# Fitting a minibinder to the HD domain of SAHD-1

This site on the HD domain of SAHD-1, a deoxynucleoside triphosphate triphosphohydrolase from Caenorhabditis elegans, presents aromatic and aliphatic side chains mixed with a few charges. The problem for a 67-residue helical minibinder is to shield that oily surface from water while accommodating its polar neighbours. All structures and outcomes here are computed rather than measured, so they may be mistaken.

Target sequence: RFVHSLGTFSLAYALVDKLRHSQPSLNITESDLICTSVAALLHDVGHGPFSHLFDGEFAKRNGSRFKHEDMSILIIKKIMNKPEIKSEFACILGETDEEYAKSVTLITELISGKPFDFQDMDGFKDLPADVREETVKNEWAIIGCGPEKSFLFDVVSNSYNGHDVDKMDYL

Starting binder: SQEERDLREVLRELAEAMAIPDPAARARRGIEIFRKFLPVPSLVLRVLAIAAFLYLLIFQEMHELAQ

The predicted pose of the binder on its target:
């Protein structure tokens, strides 16, 4: 629901903004704050009935990525890359095509979850250890950041799961 | 503070907009809210306006595909 998504946004923004100011060693950028907050709001829209259109095993067999892309992720990318949307959002998400594309990638990866989410899948566990390591490395390379910023994924996931109806009702 | 009042107002207007049953009226209201709060010099309000506008566009697209 949209009300839950607003709560998730509020928790994610507040936490990342607090960390950004209180823990400079994390190197949290304004872009990190923006992308995490947007992903938090959009997280619920990405888990509807169409969220499993392409199975992760199918994506693995195609060889491009181990992680599948949901229909919602494809729609998010389609909408965010419309020229009229890019022109409106460039001031926040990135003035150059490269910066904007990086923001879109980070937002959609944060919605999809950690690059390790497929580690618990039976097909992944059965791969040789060197293949597993290379797969995880390649996923971080696609995201455009390293595992040192994996906590952003936890912020989105925990804000979504940590949000409860009683707190929202009282707000 | 003015920012806290603006944040409450954005949240209220967005919640009311999402309760609008007619898809066209809901979309028009969403655009109005987006345009009202995007130029405000507050990062949190600008990010919320963008994210909420994206949410409305994506929600409408997902709804049309489910038809």
């Amino acid at each position: 629901r949209f009300v839950h998504s607003l709560g998730t946004f509020s928790l994610a923004y507040a936490l990342v903004d607090k960390l950004r100011h209180s823990q400079p060693s994390l190197n949290i950028t304004e872009s990190d704050l923006i992308c995490t907050s947007v992903a938090a709001l959009l997280h619920d829209v990405g888990h509807g009935p169409f969220s499993h259109l392409f199975d992760g095993e199918f994506a693995k067999r195609n060889g491009s990525r181990f992680k599948h892309e949901d229909m919602s992720i494809l729609i998010i990318k389609k909408i965010m890359n419309k020229p009229e949307i890019k022109s409106e959002f460039a001031c926040i998400l990135g003035e150059t095509d490269e910066e904007y594309a990086k923001s879109v990638t980070l937002i959609t990866e944060l919605i999809s979850g950690k690059p390790f989410d497929f580690q618990d899948m039976d097909g992944f566990k059965d791969l040789p250890a060197d293949v597993r390591e290379e797969t995880v490395k390649n996923e971080w390379a696609i995201i455009g950041c390293g595992p040192e910023k994996s906590f952003l994924f936890d912020v989105v996931s925990n804000s979504y799961n940590g949000h409860d109806v009683d707190k929202m009702d009282y707000l | 503070s003015q920012e806290e009042r603006d944040l409450r107002e954005v949240l209220r207007e967005l919640a009311e907009a999402m309760a609008i049953p007619d898809p066209a009226a809901r979309a028009r209201r969403g655009i109005e809210i987006f345009r009202k709060f995007l130029p405000v010099p507050s990062l949190v309000l600008r990010v919320l306006a963008i994210a909420a506008f994206l949410y409305l566009l994506i929600f409408q697209e997902m709804h049309e595909l489910a038809q």

Each candidate alters the working design, the best binder so far, and is compared with it.

## Helix 1 and the middle of helix 3

Q: Would M18I hurt the binder's grip on the target?

A: Yes, it is predicted to weaken binding, so Met18 stays. Both side chains contact the target's Phe2, while contact with the target's Phe50 passes from binder Ala66 to Leu65. The contacts do not explain the loss, though isoleucine's branch near the backbone may fit poorly here.

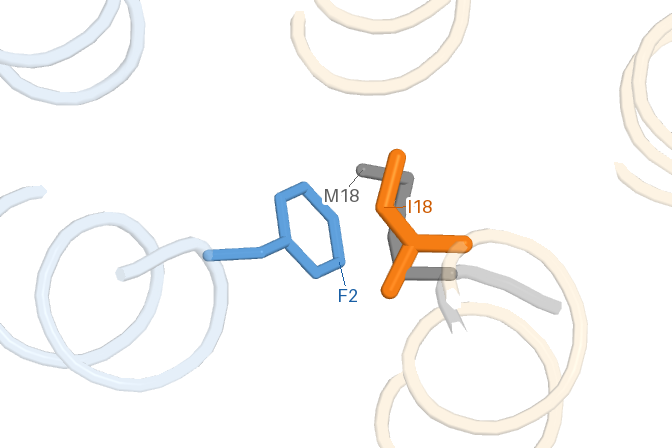
M18I is shown with the old side chain in gray, the new one in orange and the target's Phe2 in blue. These views use one predicted model apiece and draw its polar contacts as dashes; some don't hold up in repeat predictions, and the text doesn't count them.

Q: What verdict would you give I50V?

A: Favourable; predicted binding goes up, and Val50 joins the working design. Valine keeps isoleucine's contacts with the target's Phe89 and Ile92. On binder helix 2, Arg35 gains a salt bridge to target Glu88, and Leu38 reaches target Cys91. Trimming a methyl group may let that helix settle closer.

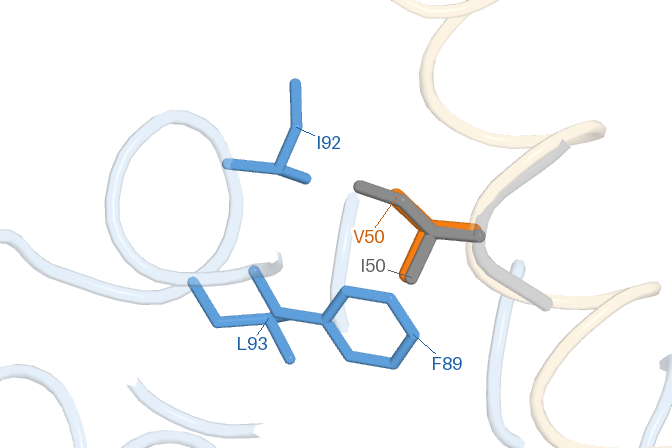
I50V is shown beside target Phe89, Ile92 and Leu93.

## Along helix 3

Q: What is the expected outcome of V47T relative to the working design?

A: Binding is likely slightly impaired, so Val47 stays. Threonine has nearly valine's shape and still meets the target's Phe9 and Ile34, but its hydroxyl probably pays a small price among nonpolar neighbours. Elsewhere, binder Tyr55 gains a hydrogen bond to target Asp44, and binder Met18 leaves target Phe2.

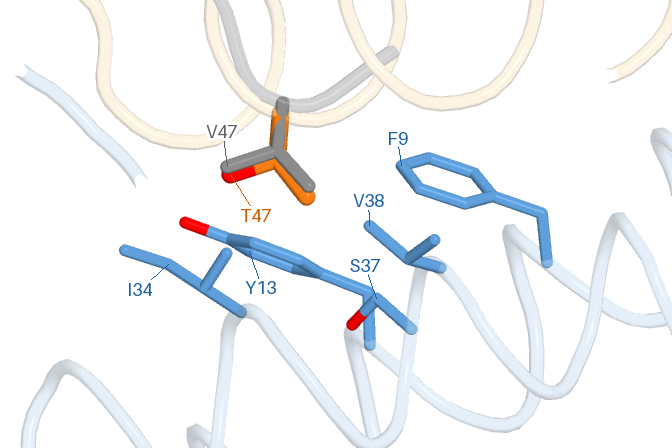
V47T is shown among target Phe9, Tyr13, Ile34, Ser37 and Val38.

Q: Suppose V44R, R46K and I58V go in together. What happens to binding?

A: Predicted binding decreases, and none is kept. Binder Arg44 retains valine's contacts and adds a hydrogen bond to target Ser10, while binder Lys46 still meets target Ile92. The shorter Val58 gives up the target's Leu42 and picks up its Ile75. That could loosen the hydrophobic packing, but no single change can be blamed.

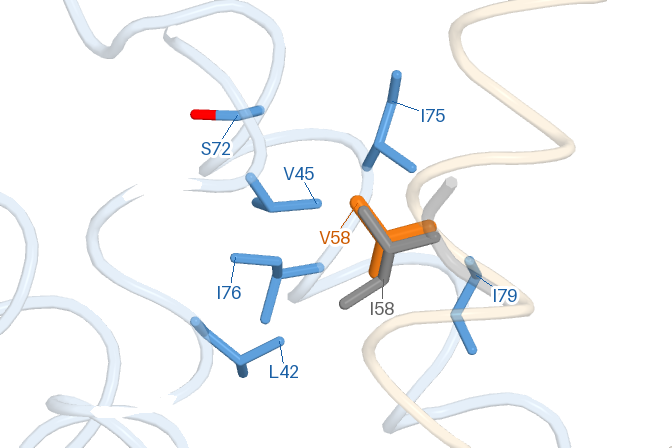
I58V is shown with target Leu42, Val45, Ile75, Ile76 and Ile79.

Q: Would V47L hurt the binder's grip?

A: Yes, it is predicted to weaken binding greatly, and it is set aside. Leucine keeps the target's Phe9 and Ile34 and also reaches its Tyr13, but the backbone hydrogen bond from binder Val44 to that tyrosine disappears. Since threonine costs much less, the position seems to suit a compact, beta-branched side chain.

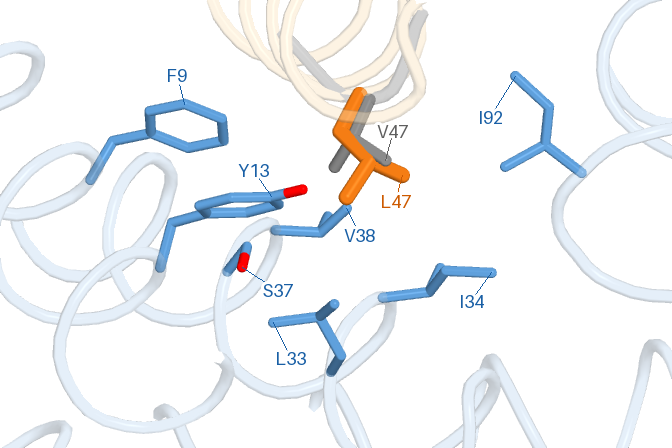
V47L is shown with target Phe9, Tyr13, Ile34 and their neighbours.

## The far ends of helices 3 and 1

Q: What verdict would you give E61F?

A: Mildly favourable; predicted binding edges up, and Phe61 is carried forward. Binder Glu61 lies against the target's Ile75 and Ile79 and forms a salt bridge with its Lys78. Phenylalanine loses the bridge but keeps both isoleucines. Covering them with a ring may be worth a little more than the charge pair.

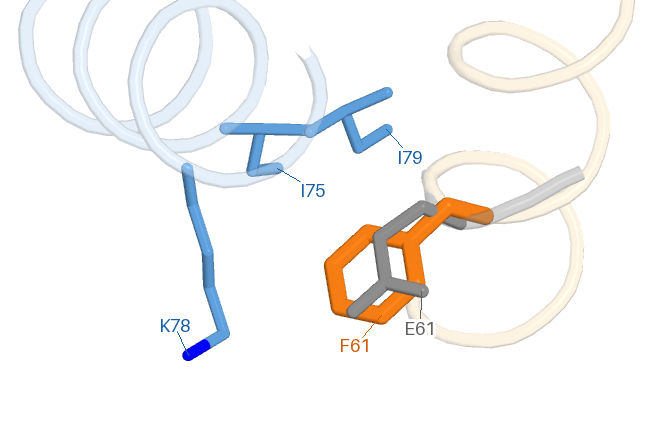
E61F is shown beside target Ile75, Lys78 and Ile79.

Q: What is the expected outcome of F61L relative to the working design?

A: Binding is likely much impaired, so Phe61 stays. Leucine only grazes the target's Ile75 and Ile79, and binder Met62 loses target Val45 and Ser72. Both glutamate and phenylalanine engage the isoleucines, which suggests that reach and shape matter here more than oiliness alone.

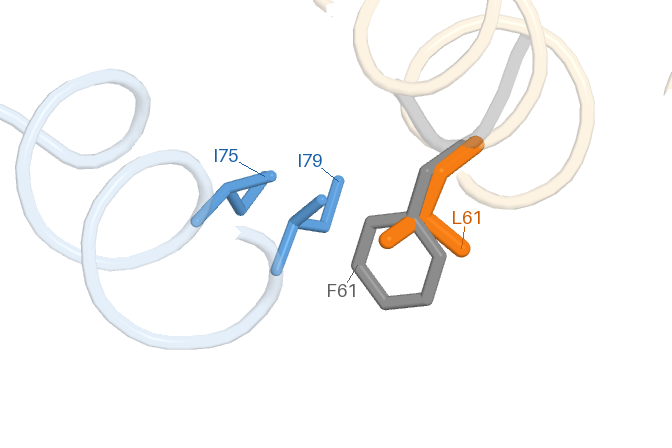
F61L is shown beside target Ile75 and Ile79.

Q: Suppose M18Y is introduced. What happens to binding?

A: Predicted binding stays about level, and Met18 remains. Tyrosine preserves the contact with target Phe2, so this position appears to accept a ring as well as a flexible chain. Elsewhere, binder Arg8 gains target Met168 and Asp169, perhaps offset as binder Glu4 approaches that like-charged aspartate and binder Arg35 loses its salt bridge.

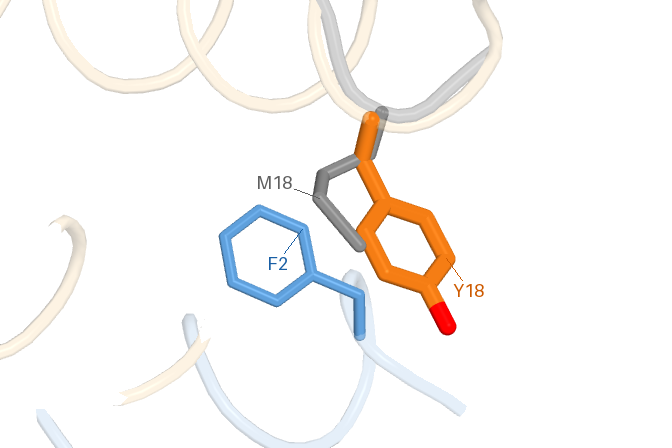
M18Y is shown beside target Phe2.

## The central face of helix 3

Q: Would V50L, L54F and I58V together hurt the binder's grip?

A: Yes, predicted binding is far weaker, and all are dropped. In the working design, these positions cover target residues including Leu42, Ile79, Met80, Phe89 and Ile92. The candidate cannot be placed reliably on the target, so its contacts are unknown. Crowding by binder Phe54 is possible but remains a guess.

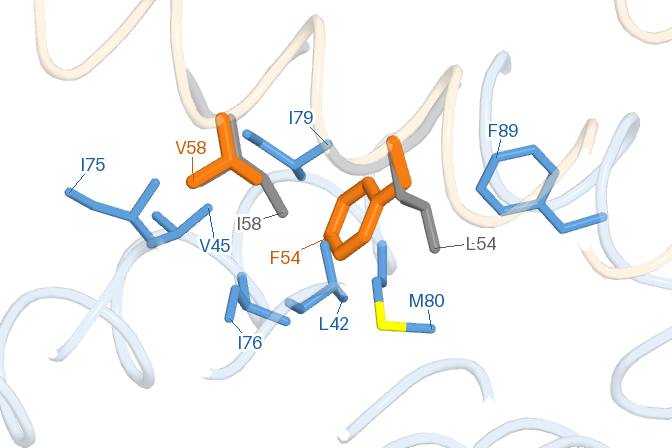
L54F and I58V are shown with target Leu42, Val45, Ile76, Ile79, Met80 and Phe89.

Q: What verdict would you give R46Y, Y55I and I58W together?

A: Strongly unfavourable; predicted binding goes far down, and the working design stands. Beforehand, binder Arg46 meets target Ile92, binder Tyr55 spans target Phe2, Leu41, Leu42 and Val45, and binder Ile58 shares the last two. Again, no trustworthy bound arrangement emerges. Removing one ring and adding others may spoil the match between the surfaces.

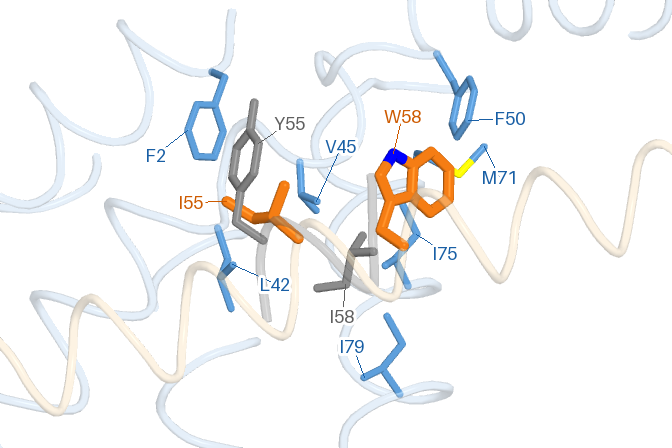
I58W and Y55I are shown with target Phe2, Leu42, Val45, Phe50, Ile75 and Ile79.

## Helix 1 and the start of helix 3

Q: What is the expected outcome of combining D6W, L14M and L43R?

A: Binding is likely much impaired, and none is kept. Binder position 6 has no stable target contact either way, and Met14 only brushes the target's Phe2, which leucine engages. Binder Arg43 loses target Ile34 but forms salt bridges with target Asp17 and Glu30 and a hydrogen bond to target Tyr13. It also nears the target's like-charged Arg20. Repulsion and lost packing may outweigh the new polar bonds, though the changes cannot be separated.

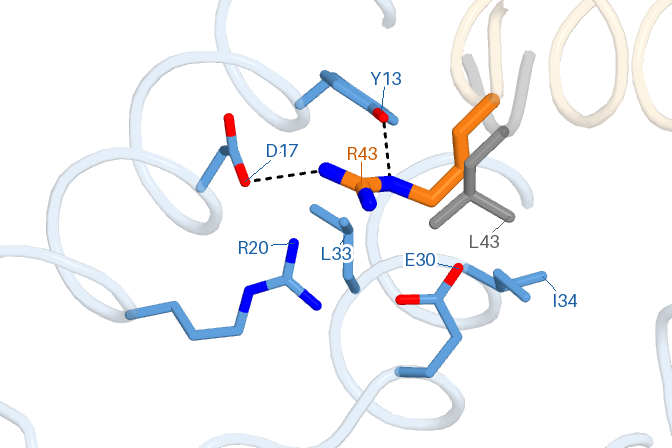
L43R is shown among target Tyr13, Asp17, Arg20, Glu30, Leu33 and Ile34.

Q: Suppose V44W is introduced. What happens to binding?

A: Predicted binding decreases sharply, so Val44 stays. Tryptophan still lies against the target's Phe9 and Tyr13, but the backbone hydrogen bond to that tyrosine is lost. Flexible arginine preserves this bond, so the rigid bulk of the indole may hold the backbone away.

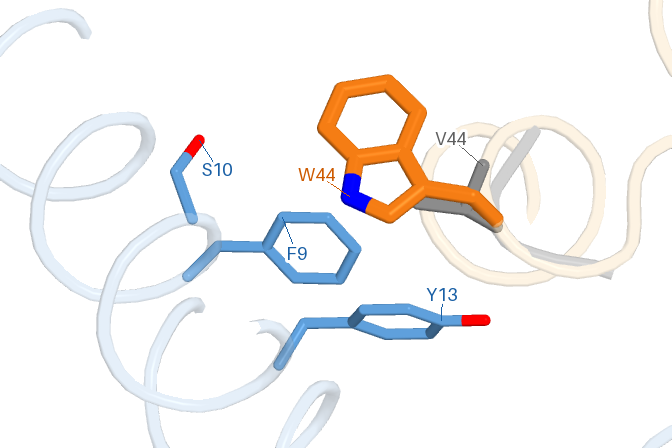
V44W is shown beside target Phe9, Ser10 and Tyr13.

## Around the target's Phe89

Q: Would L54I hurt the binder's grip?

A: Yes, it is predicted to weaken binding greatly, and Leu54 stays. Both isomers contact the target's Leu42, Met80 and Phe89, so those partners do not explain the drop. Farther away, binder Met18, Leu43 and Leu57 lose target Phe2, Ile34 and Ile79, respectively. Moving the branch toward the backbone may shift how the whole binder sits.

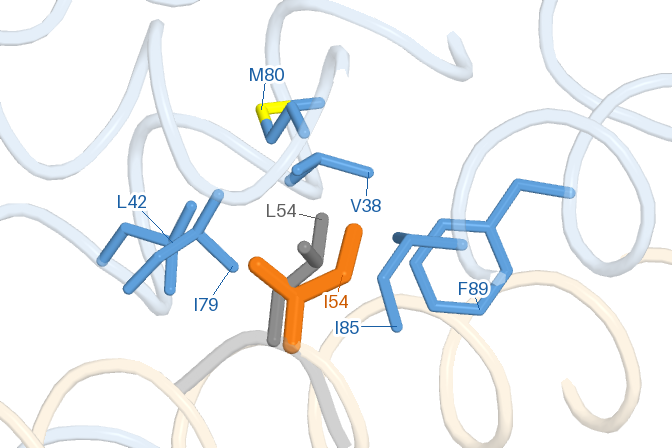
L54I is shown with target Leu42, Met80, Phe89 and their neighbours.

Q: What verdict would you give V47T, V50M and F53Y together?

A: Favourable; predicted binding goes up, and all three are adopted. Binder Met50 keeps the target's Phe89 and Ile92 and extends to its Leu93. Binder Thr47 and Tyr53 retain their predecessors' partners, while binder Leu38 gains target Ile92. Methionine's flexible reach is a plausible contributor, especially as V47T alone is slightly unfavourable in an earlier design, but no candidate isolates it.

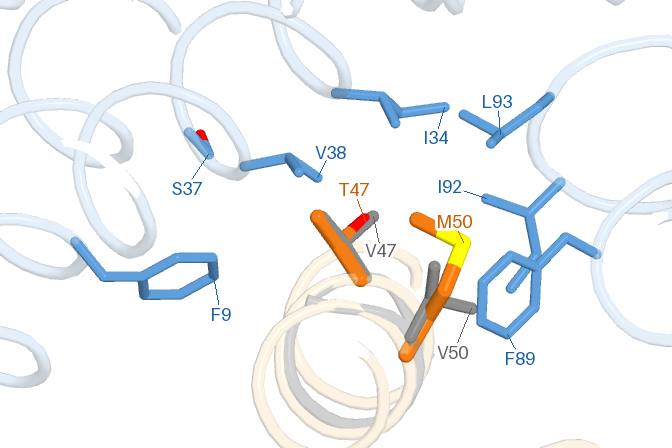
V47T and V50M are shown with target Phe9, Ile34, Phe89, Ile92 and Leu93.

## The whole interface

The best design carries V47T, I50M (by way of valine), F53Y and E61F, and its predicted binding is far better than that of the start.

Final binder: SQEERDLREVLRELAEAMAIPDPAARARRGIEIFRKFLPVPSLVLRTLAMAAYLYLLIFQFMHELAQ

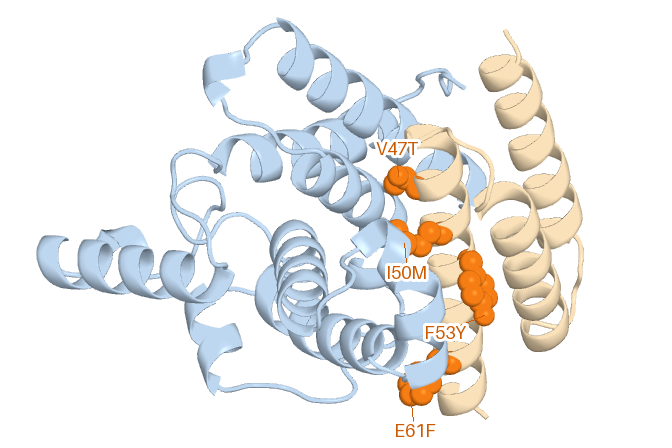
The final complex is shown with the target in pale blue, the binder in pale orange and side chains that differ from the start as orange spheres.

The predictions favour a largely hydrophobic face on binder helix 3, centred on Leu54, Tyr55 and Ile58 over the target's Leu42 and its neighbours. Shape matters most clearly at binder position 54, where even leucine's isomer fares badly. The evidence for positions 55 and 58 comes only from combined changes.

Around this centre, the favoured binder has compact, beta-branched residues at 44 and 47, leaving the backbone hydrogen bond to target Tyr13 intact. It has valine at 50, or methionine alongside Thr47 and Tyr53, and it gains slightly from phenylalanine at 61 over the target's Ile75 and Ile79. Methionine or tyrosine at binder position 18 serves to cover target Phe2.

The predictions argue against giving the binder isoleucine at 18 or 54, leucine at 47 or 61, or tryptophan at 44. They also discourage remodelling several central positions at once, or counting on new salt bridges to replace close nonpolar fit.